Scientist: A loop phenylalanine, right beside an aspartate, marks this site on a low molecular weight phosphatase family protein.

The target sequence is: MKKKINVLFVCIANSCRSQMAEALFNELASNYAVDATAASAGTVPADDVNPSALKVLKELNIDHHSDPKILSDEMMSEADVIISMGCMASDFCPVTFIPKTQDWRINDPVSHPIEKFREVRDVIKEKVDILLQELSKSEK

The starting nanobody is: EVQLVESGGGLVQPGRSLTLSCAASGFAVSTLPMGWYRQAPGKQRELVAAITRQSTYYADSVKGRFTISRDNAKNSIYLQMNSLRPEDTALYYCAAIDRKKSDRYWGQGTQVTVSS

Predicted starting complex, target first:
């Protein structure tokens, strides 16, 4: 029996990049021959998802309904793949030495115009497609 | 029992400085990630600055003007706020993150008002 692959996206605030990554992963997963789902978390989470992040997801017809949440030890142990949005260089993200971790180093669009959010969304989408493609190969 | 008590808020003129303090009890401030959040009227509460054992984080809107710090002997964290602007007006909250219990502890908040 093949278990579902759990992917965990991590940043500090969990309000923008990791939320977009979660949303895009879960939307695109059905295009691949893999049973996978994503969640996201932050080490010092915001209260709410950034409105511009929700807006640029809605432009792709993605209605994202998740809230920022605390990165817990349980989440890290349950994840099969952990993706940092760019915080692995600091001790904010206690995932640096976990073998199942990658660092995508995604630029933070917060405090920039909406066009920056679209750019970051599109970069994340491309990386998500590549990840799903790789996960579907591992199932073979 | 975890408690966080903020102090140091007040009314100040634009361009001036304030230092906020957050006194912690029930844990050592060196052991948990901690942060300062703020909530302006009618807006979402936002993360302003955070501190771990060796690292700090700042929102872009305050970078270069605000400094978070920790004093282990007083079991407190601080937010030094320089070059204050009217848009910094908010209720400022201290928080601590307990990753093991997946829980966040809040203080009561301290008001900062930047106005002529």
């Amino acid at each position: 029996m093949k278990k579902k692959i759990n992917v965990l996206f991590v940043c500090i605030a969990n309000s923008c990049r990791s939320q977009m990554a979660e949303a895009l992963f879960n939307e695109l997963a059905s295009n691949y021959a893999v049973d996978a789902t994503a969640a996201s978390a932050g080490t010092v989470p915001a209260d709410d998802v950034n409105p511009s992040a929700l807006k640029v997801l809605k432009e792709l017809n993605i209605d994202h309904h998740s809230d920022p949440k605390i990165l817990s030890d349980e989440m890290m142990s349950e994840a099969d793949v952990i993706i940092s949005m760019g915080c692995m260089a600091s001790d904010f993200c206690p995932v640096t030495f976990i073998p199942k971790t990658q660092d995508w180093r995604i630029n933070d669009p917060v405090s920039h115009p909406i066009e920056k959010f679209r750019e970051v969304r599109d970069v994340i989408k491309e990386k998500v497609d590549i990840l799903l493609q790789e996960l579907s190969k591992s199932e073979k | 029992e975890v408690q966080l008590v903020e102090s140091g808020g007040g009314l100040v003129q634009p361009g001036r400085s304030l230092t906020l303090s957050c006194a912690a009890s029930g844990f050592a401030v060196s052991t948990l990630p901690m942060g300062w959040y703020r909530q302006a009227p009618g807006k979402q509460r936002e993360l302003v600055a955070a501190i771990t054992r060796q690292s700090t984080y700042y929102a872009d809107s305050v970078k270069g003007r605000f400094t978070i710090s920790r004093d282990n002997a007083k079991n407190s964290i601080y937010l030094q706020m320089n070059s204050l602007r009217p848009e910094d007006t908010a209720l400022y909250y201290c928080a601590a993150i307990d990753r093991k219990k997946s829980d966040r502890y809040w203080g009561q908040g301290t008001q900062v008002t930047v106005s002529s």

How do they meet?

Colleague: Structures and outcomes alike are computed, not measured, and each effect reflects how a structure prediction model scores the interface. The binder's CDR2 covers that pair, target F92 and D91. Its framework lies against target V44, P45, D47 and D48, while CDR3 shares that loop and reaches target I70 through D73.

Scientist: What does the first round, S102Q in CDR3, do?

Colleague: It scores far above the start and becomes the reference, the design that further edits build on. Serine only grazes target I70 and S72, whereas the longer glutamine rests against I70. Binder R99 also trades target P94 for I70, and binder K100 gains a salt bridge to target D73, so the benefit may be spread across the loop.

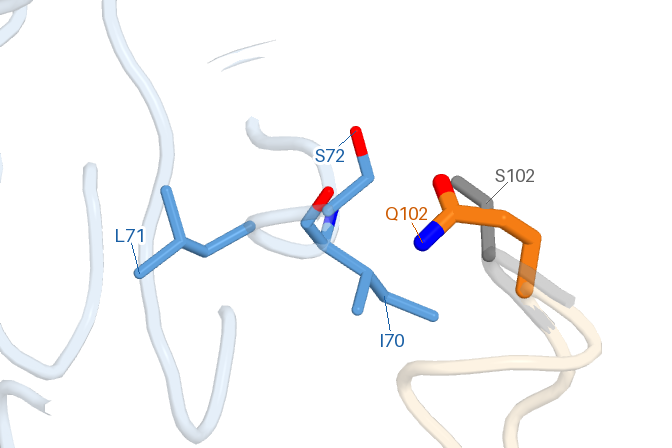
S102Q beside target I70, L71 and S72, with the old side chain gray, the new one orange and target residues blue. In every panel, a dashed line is a polar contact in that particular model; the discussion ignores those that don't recur across predictions.

Scientist: And R104Y, along the same loop?

Colleague: A large predicted loss. The arginine pairs with target D47 and hydrogen-bonds to the backbone of target P45 and A46. Tyrosine lacks the charge and probably cannot replace that network, though the model cannot place this variant reliably.

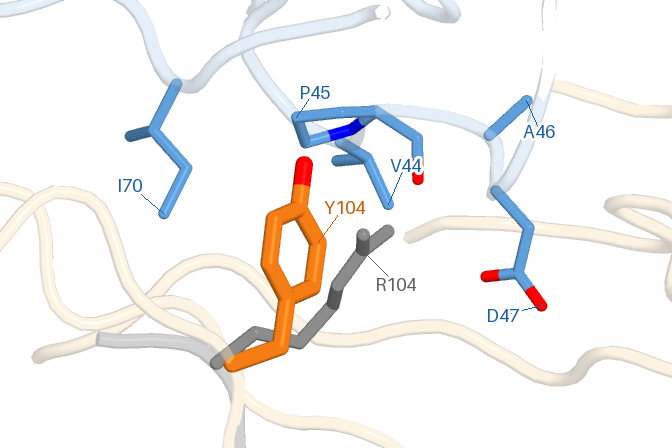
R104Y laid onto the reference pose, near target P45, A46 and D47.

Scientist: What about R53E with R99L?

Colleague: The pair scores far below the reference, with an uncertain pose. In the reference, CDR2's R53 skims target D91, while CDR3's R99 lies against target I70 and L71 and forms a salt bridge with D73. Both edits remove positive charge near an aspartate, so either could be responsible.

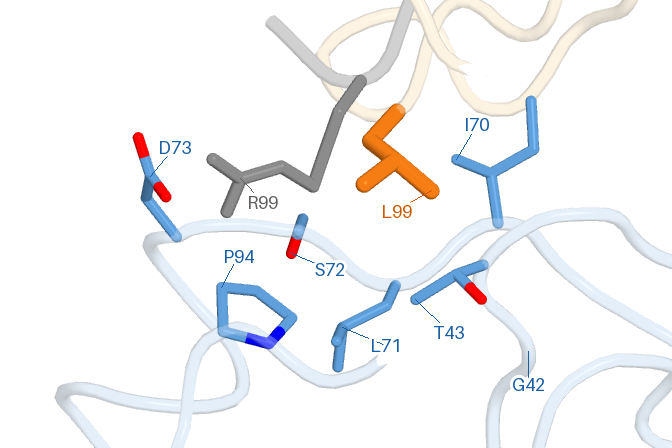
R99L overlaid on the reference pose, with target I70, L71, D73 and their neighbors.

Scientist: How do T56I and K100R fare together?

Colleague: They are expected to hurt badly. CDR2 position 56 stays at the fringe of target F92. Binder R100 lacks the lysine's salt bridge to target D73, and binder Q102 slips from target I70 to S72. Those shifts may explain the drop, but neither edit is isolated.

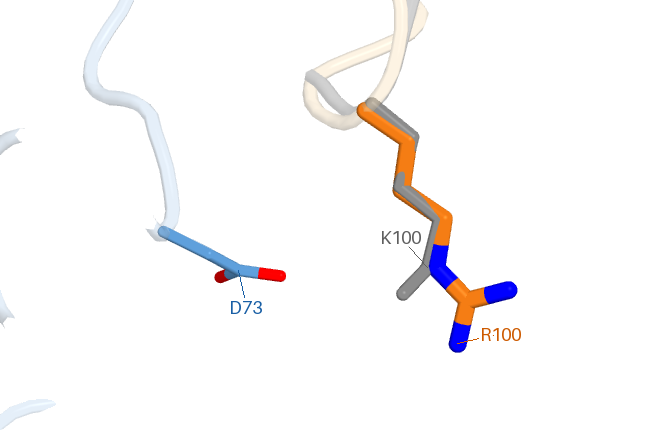
K100R beside target D73.

Scientist: What happens with Q102L?

Colleague: It is predicted to destabilize the complex, so glutamine stays. Leucine keeps the contact with target I70 and adds S72, but the bridge from binder K100 to target D73 disappears. A more hydrophobic side chain apparently does not make up for that.

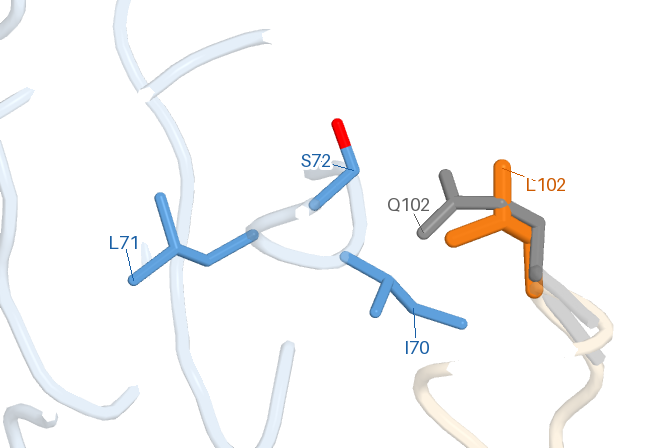
Q102L with target I70, L71 and S72.

Scientist: And T52L with Y57V, both in CDR2?

Colleague: That variant is much less likely to bind, by the model, which finds no dependable pose. Binder T52 hydrogen-bonds to target D91 and touches F92, while binder Y57 lies against target I12 and F92. Losing either the hydrogen bond or the ring's broad surface could matter.

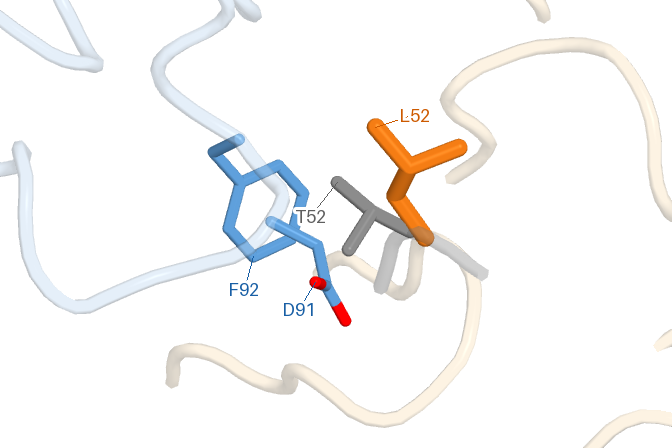
T52L next to target D91 and F92.

Scientist: What does D103K do in CDR3?

Colleague: It brings a predicted gain and joins the reference. Both side chains hardly reach target I70, but binder Q102 gains a hydrogen bond to the backbone of target L71. The effect may be indirect, or a positive charge may better suit this acidic site.

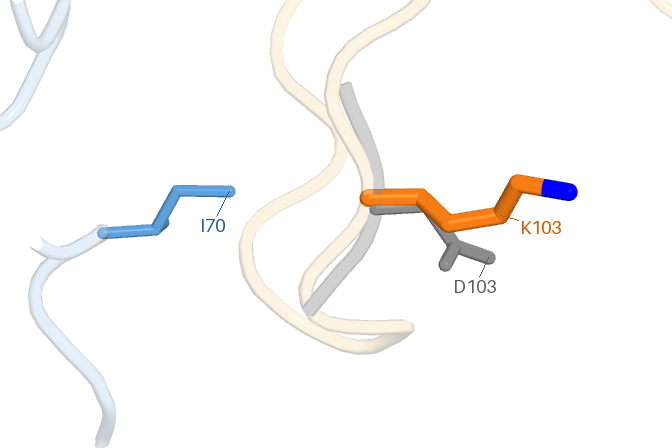
D103K near target I70.

Scientist: What about T52L alone?

Colleague: It scores about level with the reference and is not kept. Leucine gives up the hydrogen bond to target D91 but still contacts D91 and F92, and binder R53 gains a salt bridge to D91, perhaps compensating. This points to Y57V as the likelier cause of the earlier loss, although the reference has since changed.

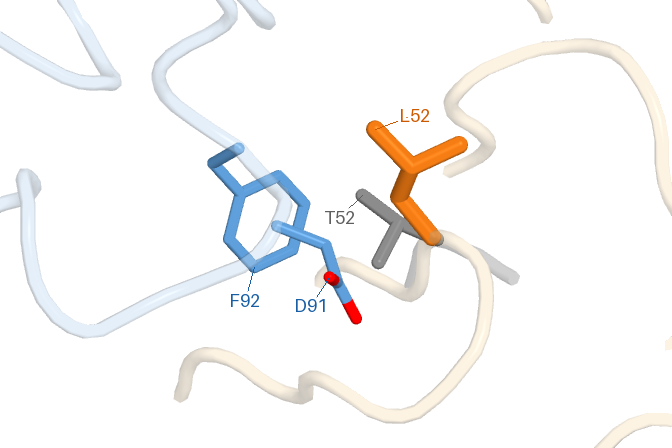
T52L with target D91 and F92.

Scientist: How does A50W in CDR2 compare?

Colleague: It is predicted to destabilize the complex severely. Alanine sits against target V44 and F92, where there is probably no room for tryptophan. The variant's pose is too uncertain to confirm a clash.

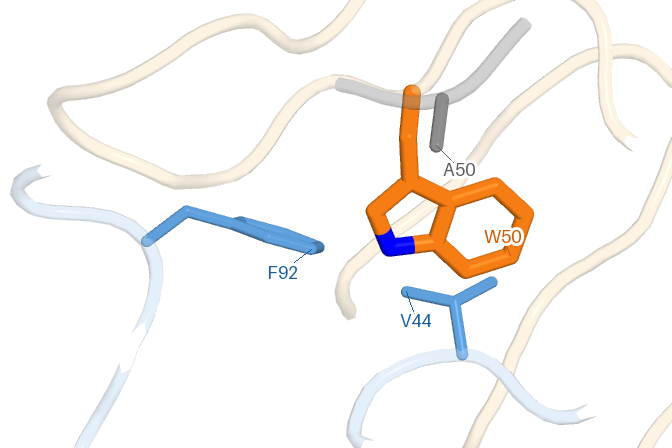
A50W beside target V44 and F92.

Scientist: And R53N?

Colleague: The prediction is essentially unchanged, and arginine stays. Either residue only brushes target D91, so the positive charge here seems dispensable.

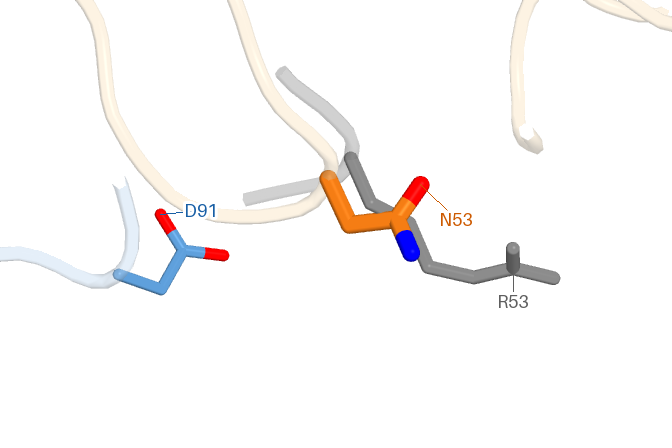
R53N near target D91.

Scientist: What comes of S55A, also in CDR2?

Colleague: It is expected neither to help nor to hurt, and is set aside. Serine hydrogen-bonds to target D91 and contacts S90 and F92, while alanine merely skims I12 and D91. Binder R53 picks up hydrogen bonds to target S90 and D91, which may offset the loss.

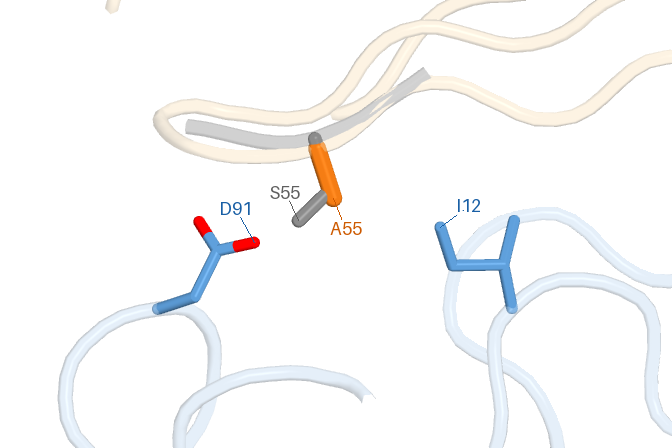
S55A near target I12 and D91, with the old binder laid onto the new pose.

Scientist: And S55R at that position?

Colleague: It roughly ties with the reference, so serine remains. Arginine exchanges the serine's contacts for a hydrogen bond to the backbone of target G86 and packing against M88, while binder D60 reaches target V110 and S111. The interface seems able to rearrange around this position.

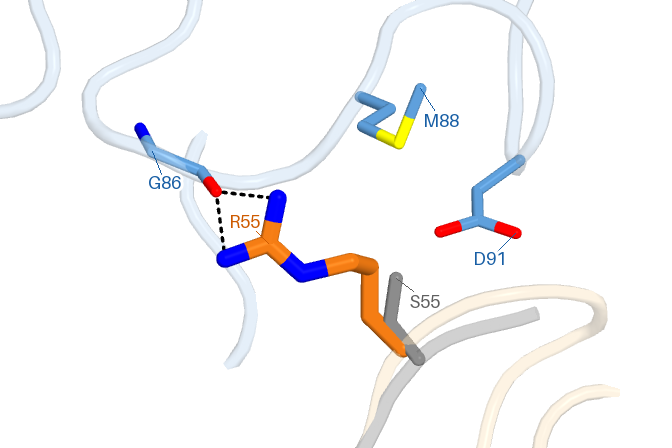
S55R with target G86, M88 and D91, the old binder overlaid on the new pose.

Scientist: What about a round combining T52F and Q54N?

Colleague: Together they are predicted to stabilize the complex, and both enter the reference. Binder F52 loses the threonine's hydrogen bond but still contacts target D91 and F92, and binder N54 keeps the bond from its backbone to D91. Binder R53 and S55 also settle against that aspartate. An aromatic ring may suit target F92, but the credit belongs to the pair.

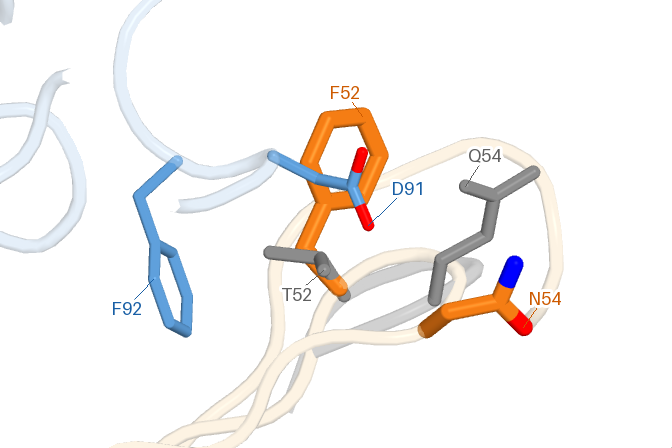
T52F and Q54N beside target D91 and F92.

Scientist: How does I97W in CDR3 fare?

Colleague: It scores far below the reference. Isoleucine nestles against target V44, P45 and I70, a hydrophobic patch that suits its branched chain. Tryptophan is presumably too bulky, though the model offers no trustworthy pose.

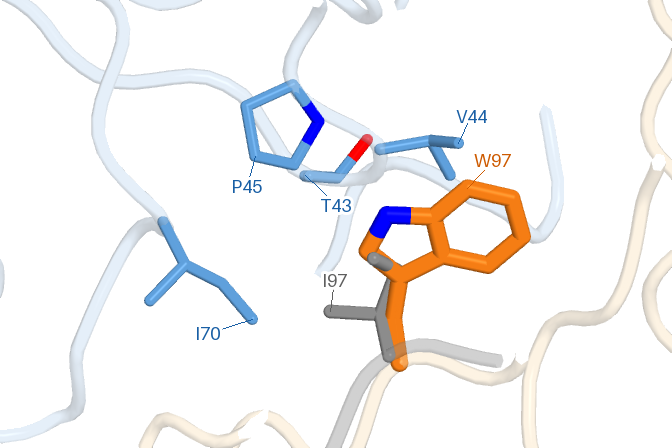
I97W laid onto the reference pose, among target T43, V44, P45 and I70.

Scientist: And R104G?

Colleague: That is expected to hurt greatly. Glycine loses the salt bridge to target D47 and the hydrogen bonds to the P45 and A46 backbone, and binder Q102 lets go of target I70 and L71. With both tyrosine and glycine faring poorly, arginine's charged, hydrogen-bonding tip looks important.

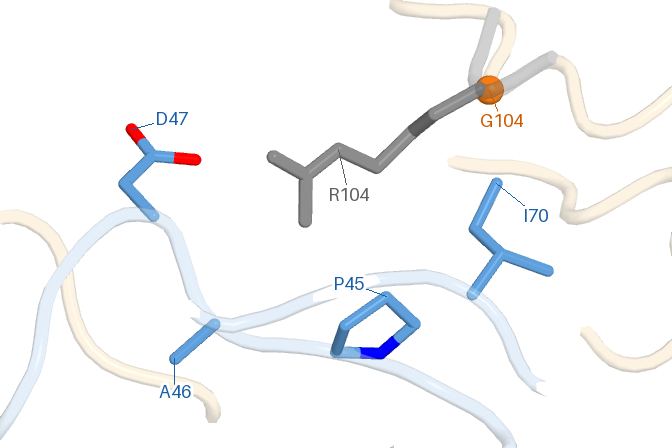
R104G with target P45, A46, D47 and I70.

Scientist: Which design ranks highest overall?

Colleague: The one carrying T52F, Q54N, S102Q and D103K, which scores far above the start and has a confidently predicted interface.

Its sequence is: EVQLVESGGGLVQPGRSLTLSCAASGFAVSTLPMGWYRQAPGKQRELVAAIFRNSTYYADSVKGRFTISRDNAKNSIYLQMNSLRPEDTALYYCAAIDRKKQKRYWGQGTQVTVSS

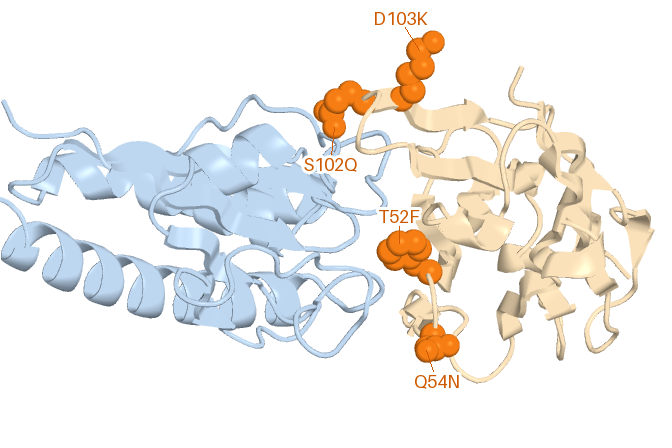
The whole final complex, with the target pale blue, the binder pale orange and side chains that differ from the start as orange spheres.

Scientist: So what does this target want from a binder?

Colleague: The predictions favor positive charge facing its aspartates, most clearly binder R104 at target D47, and probably R99 and K100 near target D73. They also prefer lysine to aspartate at binder position 103, and glutamine to serine or leucine at 102, against target I70. Framework Y37, R45 and L47 contact the target's V44 to D47 stretch, though no edit tests them.

Around target V44 and F92, they favor a close hydrophobic fit from the binder: small A50, branched I97, probably aromatic Y57, and F52 paired with N54. Binder positions 53 and 55 look more forgiving. The things to avoid are tryptophan at 50 or 97, replacing R104 and, less certainly, shrinking Y57 or removing positive charge near target D73.